A minibinder and its variants against Pcc1

The starting design is an 82-residue minibinder that sets one strand along a sheet edge of its target, the KEOPS complex subunit Pcc1 from Methanococcales, and rests its helices against the neighbouring surface. All structures and binding outcomes here are predictions, with no measurements behind them.

Target sequence: MRVKYRMRIPGDEVVYRSLKVDDVDEGLVIETSYQKKYNMLELYVETDSIGSLKNVLNDYFKNYEMSLKILKLVRERYKGDSQ

Starting design: SPPTVEVNSPPAGIILVLALLKVMLGELAKEIAKSMLRTLLEQTKGNPKANEIVKKLLEKLENGEDIDADAAIKEAERRLSE

Computed backbone of the complex, before any changes:
């Protein structure tokens, strides 16, 4: 059984570059594309089974959250007064 | 344009949303999850078991209730694998 996911989630180019995956050695396909006009990422995932993905998806979403935190910190730093 | 999800298997969509909620806590994660659950609510109308699970999860998020993602994943896997 092949499981296919397509989802759209918010993100900018920094988030996109953090999540872009070129390697499929993990036995799955992950393709991330960036829709600059909308600040959206489109994620396509294809796998052999539903059950084998939980850890991979956890890692993917952990990286997504980290990227969002970094973006928020960068924006706050630019609003600060320090050199 | 709101966050969306399209899957060829409704159980996979539910697990995906719960995995997101397990890892990410915050207003953005909740908004993404609600948007995805609204999409899944339409997609699961032909599957009463999946539809009920999606409806309960969406209601919890809309009411500001916490979701124990680990417990919800185990329950969803059990109910949808029967």

Binder Thr4, Glu6 and Asn8 make backbone hydrogen bonds with target Arg8, Arg6 and Lys4, respectively. The binder's first helix lies along target Lys54, Leu57, Asn58 and Phe61, while the following loop and second helix reach target Tyr64, Glu65 and Leu68. Each round makes one substitution in the current lead, the best binder so far.

In the first round, p.Ser1Gln is predicted to leave the binder about as potent as the starting design. Serine at the binder's amino terminus hydrogen-bonds to target Arg8. Glutamine keeps that bond and also reaches target Tyr38, but an extra contact from a presumably mobile chain end may be worth little. Serine stays.

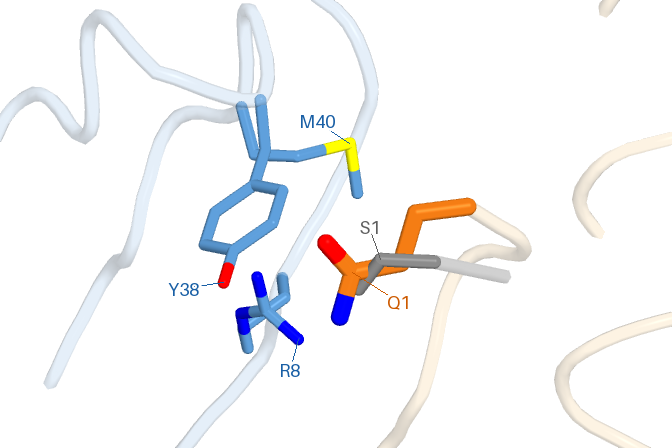
The p.Ser1Gln site, with the old side chain in gray, the new one in orange, and target Arg8, Tyr38 and Met40 in blue. Dashes in these pictures mark polar contacts in a single prediction; the discussion ignores those that don't recur across predictions.

Next, p.Asn8Asp underperforms the current lead in the predictions. Just beyond the binder's strand, Asn8 hydrogen-bonds to the backbone of target Arg2 and Lys4 and rests against the latter. The aspartate variant cannot be placed reliably. A carboxylate lacks the amide's hydrogen-bond donor, which this stretch of backbone may require.

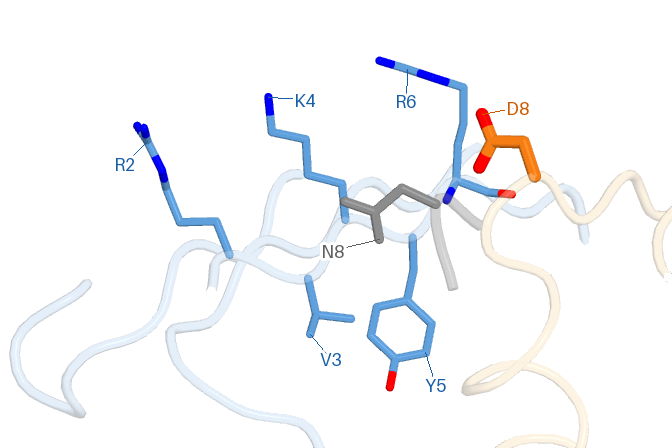
The p.Asn8Asp variant laid onto the earlier pose, beside target Arg2, Val3, Lys4, Tyr5 and Arg6.

In the second helix, p.Met36Phe seems to diminish predicted affinity. Methionine lies against target Met7, whereas phenylalanine yields no dependable model of the complex. A rigid ring may fit poorly where a flexible chain can adapt, even though both are hydrophobic.

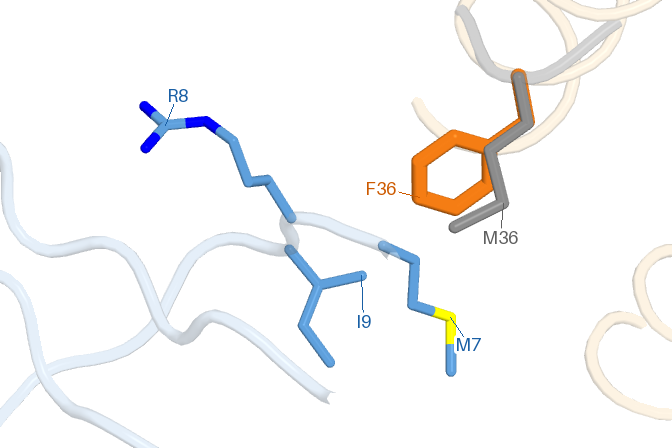
The p.Met36Phe variant overlaid on the earlier pose, with target Met7, Arg8 and Ile9.

The p.Gly13Arg variant, built from the current lead, is modelled as the weaker binder. This first-helix glycine has no persistent contact with the target, and the arginine variant's placement is uncertain. No lost contact explains the result, though added bulk and positive charge near target Lys4 could contribute.

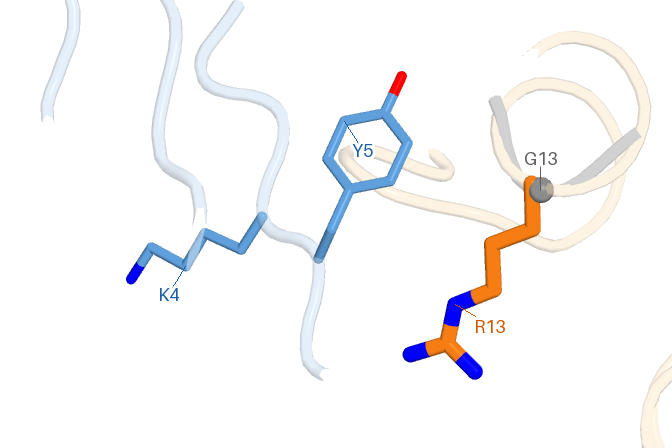
The p.Gly13Arg variant superposed on the earlier pose, near target Lys4 and Tyr5.

The computed effect of p.Met24Tyr on binding is negative. From the loop after the first helix, methionine leans on target Tyr64 and Glu65. With tyrosine, no well-defined arrangement emerges, perhaps because the broad ring cannot follow the surface as methionine does.

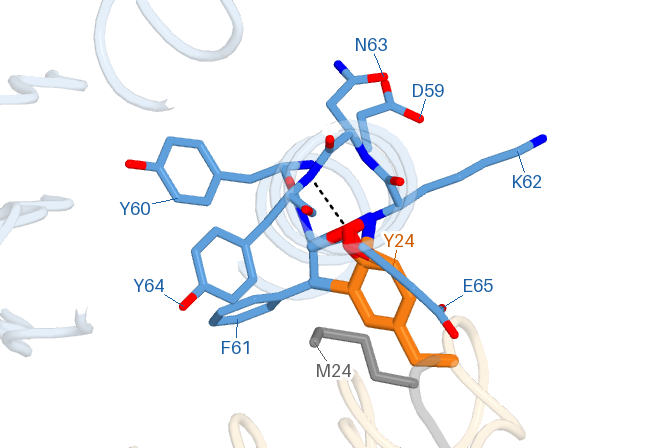
The p.Met24Tyr site, with target Asp59 through Glu65.

Near the end of the first helix, p.Val23Ala is expected to leave potency roughly unchanged. Valine touches target Asn58, Phe61 and Lys62, while alanine reaches only Phe61. The contacts with the two polar residues apparently add little. With no gain from the substitution, valine remains.

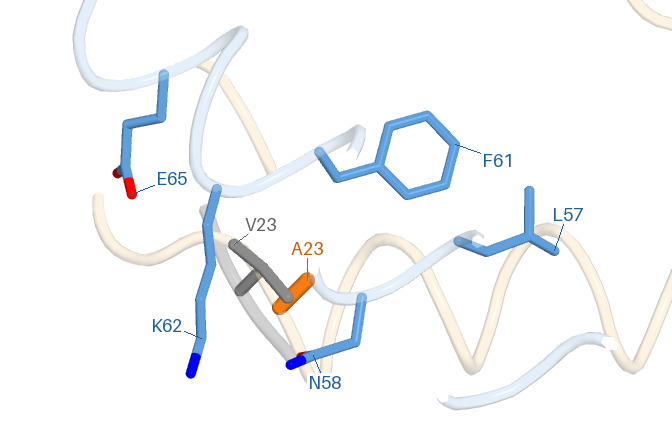
The p.Val23Ala site, with target Leu57, Asn58, Phe61, Lys62 and Glu65.

Set against the current lead, p.Asn8Thr is predicted to fall short. Asparagine's hydrogen bonds to the backbone of target Arg2 and Lys4 give way to an uncertain binding mode. Threonine can donate a hydrogen bond, but its short, branched side chain probably holds the donor in the wrong place.

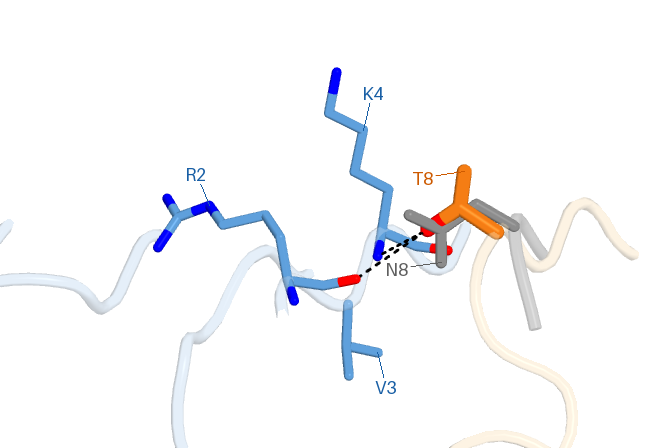
The p.Asn8Thr site, with target Arg2, Val3 and Lys4.

Within the binder's strand, p.Thr4Gln appears to lower computed affinity. Threonine pairs with target Arg8 through its backbone, and the glutamine variant finds no convincing position on the target. Since either residue can offer the same backbone bond, the contacts do not explain the loss.

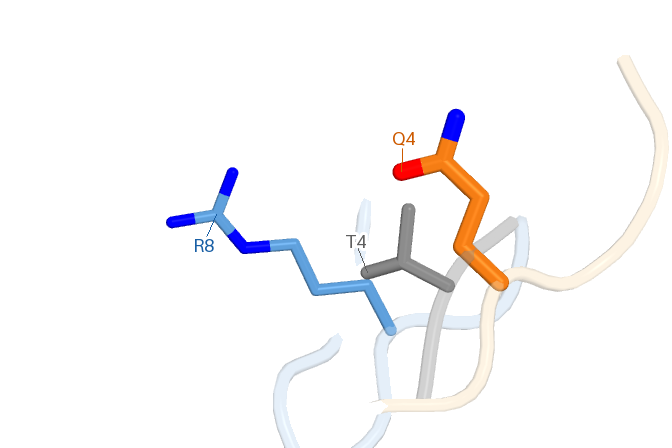
The p.Thr4Gln site, with target Arg8.

The p.Ala19Met variant is predicted to be a stronger binder than the current lead. In the first helix, alanine meets target Leu57 and Phe61. Methionine keeps both and extends to target Lys54 and Asn58, so its long, pliable, nonpolar chain probably fills space along the target helix that a methyl group leaves open. This variant becomes the current lead.

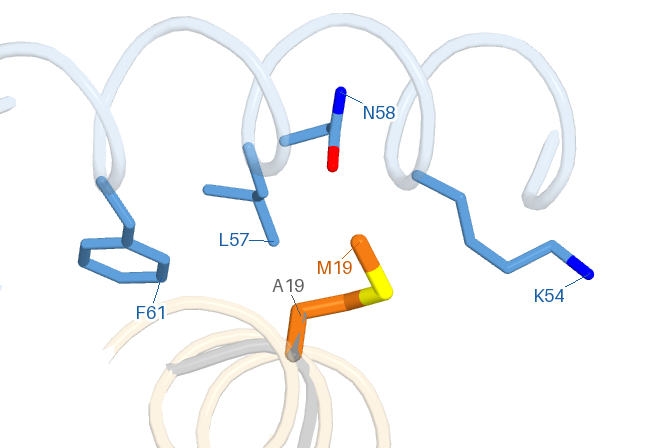
The p.Ala19Met site, with target Lys54, Leu57, Asn58 and Phe61.

The modelled effect of p.Leu16Glu on binding is strongly negative. Leucine projects from the first helix toward target Tyr5, Met7, Leu57 and Phe61, a largely hydrophobic patch where strand meets helix. Glutamate gives no trustworthy complex, plausibly because its charge would have to shed water without a compensating partner.

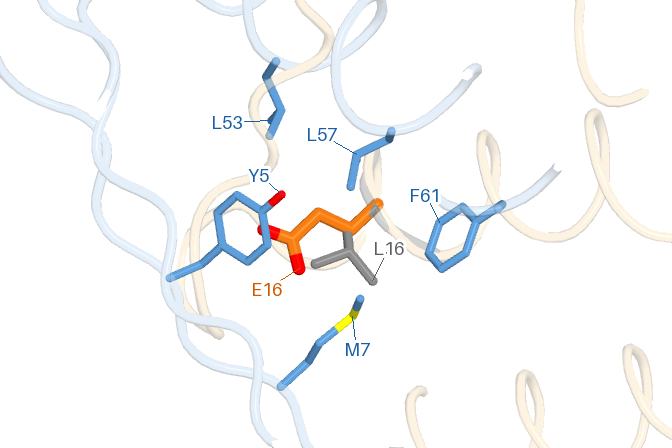
The p.Leu16Glu variant laid onto the earlier pose, among target Tyr5, Met7, Leu53, Leu57 and Phe61.

In the next round, p.Thr4Glu may leave the binder about equally potent, as modelled. Threonine's backbone bond to target Arg8 disappears, and glutamate finds no lasting partner. Binder Ser1 also loses its bond to target Arg8, and binder Glu6 and Asn8 lose their backbone pairing, while binder Gln43 gains a hydrogen bond to target Tyr5. These contacts explain neither the even outcome nor the difference from glutamine, which was tried before Met19 was present. Threonine is retained.

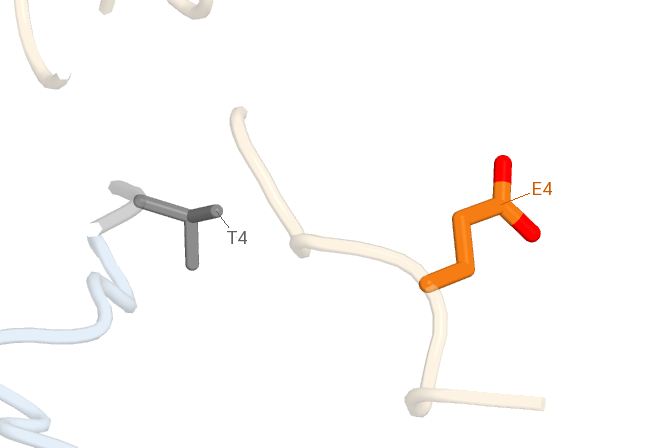
The p.Thr4Glu site, with the old binder laid onto the new pose and no target residue near enough to draw.

In predicted binding, p.Ile15Ser falls far below the current lead. This first-helix isoleucine lies against target Lys54, and the serine variant has no reliable docking position. Lysine's long hydrocarbon stem offers a packing surface that a small polar residue probably cannot cover.

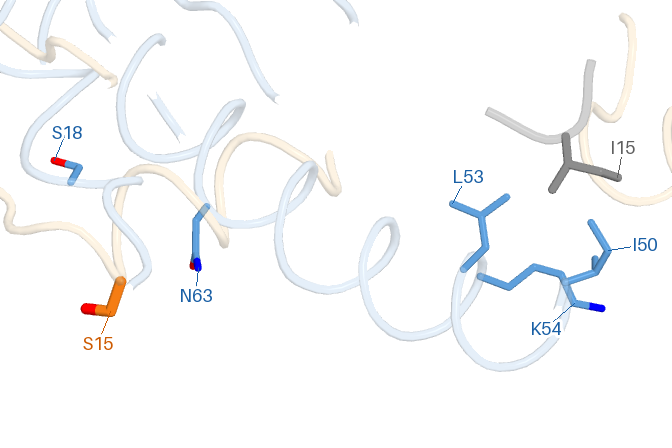
The p.Ile15Ser variant overlaid on the earlier pose, with target residues including Ile50, Leu53 and Lys54.

In the loop between the first two helices, p.Leu25Ser seems to enhance predicted affinity. Leucine hydrogen-bonds to target Glu65 only through its backbone. Serine preserves that bond and adds one from its hydroxyl, a good partner for a carboxylate and the likely source of the gain. The current lead now carries Ser25 along with Met19.

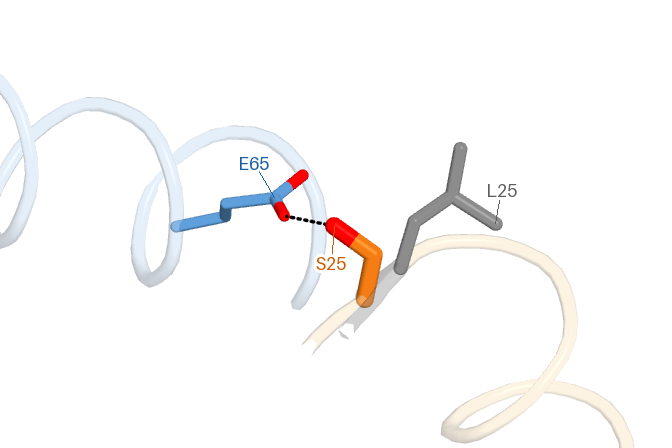
The p.Leu25Ser site, with target Glu65.

The expected effect of p.Leu28Phe on binding is about neutral. From the second helix, leucine only grazes target Pro10, Tyr64 and Leu68. The larger ring settles against target Pro10 and Leu68, yet closer packing here brings no evident advantage, and leucine stays.

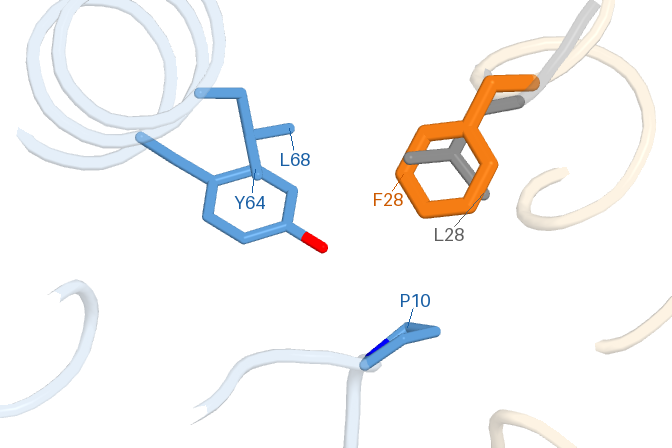
The p.Leu28Phe site, with target Pro10, Tyr64 and Leu68.

Back in the first helix, p.Met19Gln is predicted to render the binder less potent. In the current lead, methionine rests on target Lys54 and Asn58, whereas glutamine touches target Leu57 instead. As alanine also does less well than methionine, the position appears to reward length and nonpolar character together.

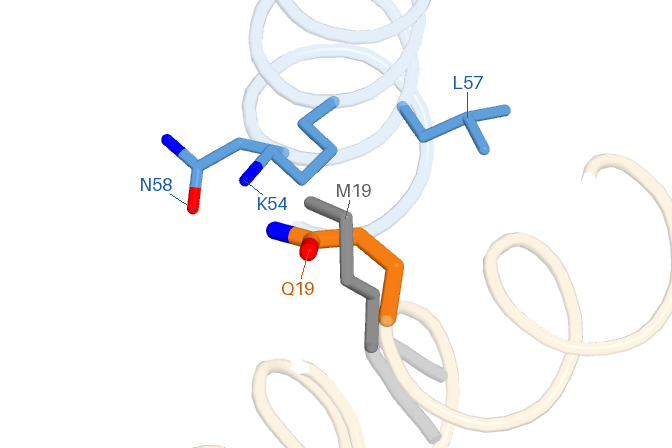
The p.Met19Gln site, with target Lys54, Leu57 and Asn58.

The substitution p.Asn8Gln is likewise expected to make the binder less potent. Asparagine hydrogen-bonds to the backbone of target Arg2 and Lys4 and now nestles against target Val3 and Lys4. Glutamine retains only the packing against Lys4, and a new contact between binder Ala12 and target Tyr5 does not compensate. One extra methylene probably carries the amide past its partners.

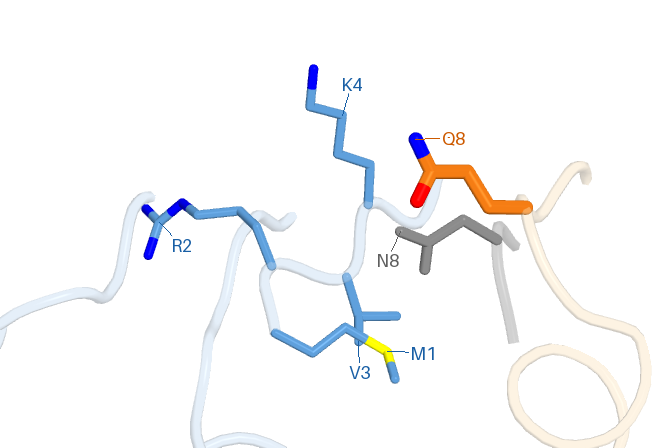
The p.Asn8Gln site, with target Met1, Arg2, Val3 and Lys4.

At the same position, p.Asn8Arg underperforms the current lead by a wide computed margin. In place of asparagine's close fit to target Arg2, Val3 and Lys4, there is no credible bound arrangement. Arginine is probably too long for those backbone bonds, and it brings positive charge to an already basic segment.

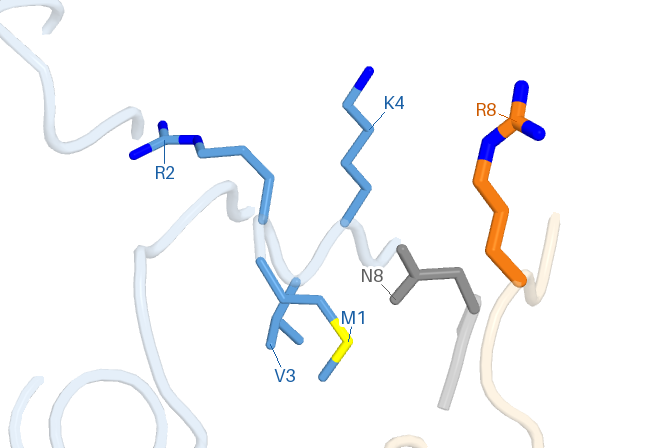
The p.Asn8Arg site, with target Met1, Arg2, Val3 and Lys4.

In the first helix, p.Leu16Gly seems to enhance predicted affinity greatly. Leucine in the current lead presses on target Tyr5 and Leu57, while glycine merely brushes those residues and target Phe61. The contacts alone do not explain the gain, and glycine usually destabilizes helices. One possibility is that the site is crowded once Met19 is present, so removing the side chain lets the helix settle without burying a charge, as glutamate would. The substitution is carried forward.

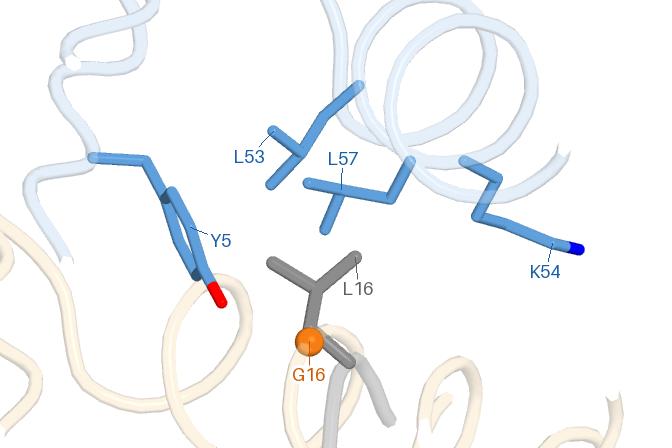
The p.Leu16Gly site, with target Tyr5, Leu53, Lys54 and Leu57.

The p.Leu20Asp variant, built from this new lead, is modelled as neither clearly stronger nor weaker. Both side chains meet target Phe61 from the first helix. Elsewhere, binder Pro3 and Ile32 gain contact with target Ile9, and binder Met19 with target Leu57, which may offset the poorer match between a carboxylate and an aromatic ring. Leucine is kept.

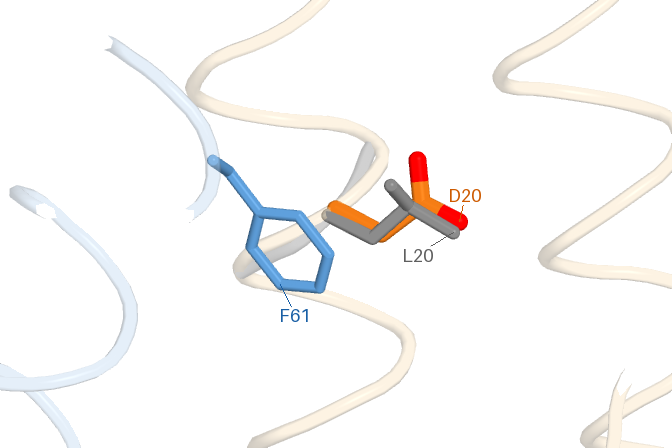
The p.Leu20Asp site, with target Phe61.

The best design overall combines p.Leu16Gly, p.Ala19Met and p.Leu25Ser. It is predicted to bind far better than the starting design, and its interface is modelled with confidence.

Final design: SPPTVEVNSPPAGIIGVLMLLKVMSGELAKEIAKSMLRTLLEQTKGNPKANEIVKKLLEKLENGEDIDADAAIKEAERRLSE

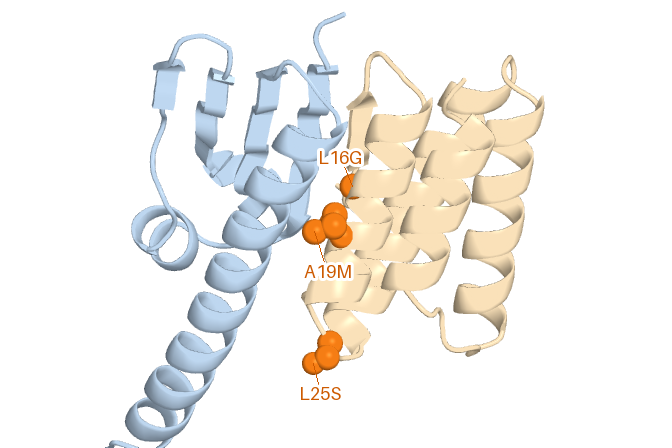
The whole final complex, with the target in pale blue, the binder in pale orange and the side chains that differ from the start as orange spheres.

Against Pcc1, the predictions favor a binder that pairs with the exposed strand and fits closely along the adjacent helix. Binder positions 4, 6 and 8 supply the backbone pairing, and position 8 prefers asparagine, whose short amide suits the backbone of target Arg2 and Lys4. Along the target helix, the preferred binder residues are a hydrophobic Ile15 against target Ile50 and Lys54, a long, flexible Met19 across target Lys54, Asn58 and Phe61, and a hydrogen-bonding Ser25 at target Glu65. In that setting, position 16 does best with glycine.

The predictions disfavor aspartate, threonine, glutamine or arginine at binder position 8, glutamine at 4, arginine at 13, a negative charge at 16, polar replacements at 15 and 19, and aromatic rings in place of Met24 and Met36. Binder positions 1, 20, 23 and 28 tolerate the substitutions tried. The fit and chemistry of a side chain appear to matter more than how much of the target it touches.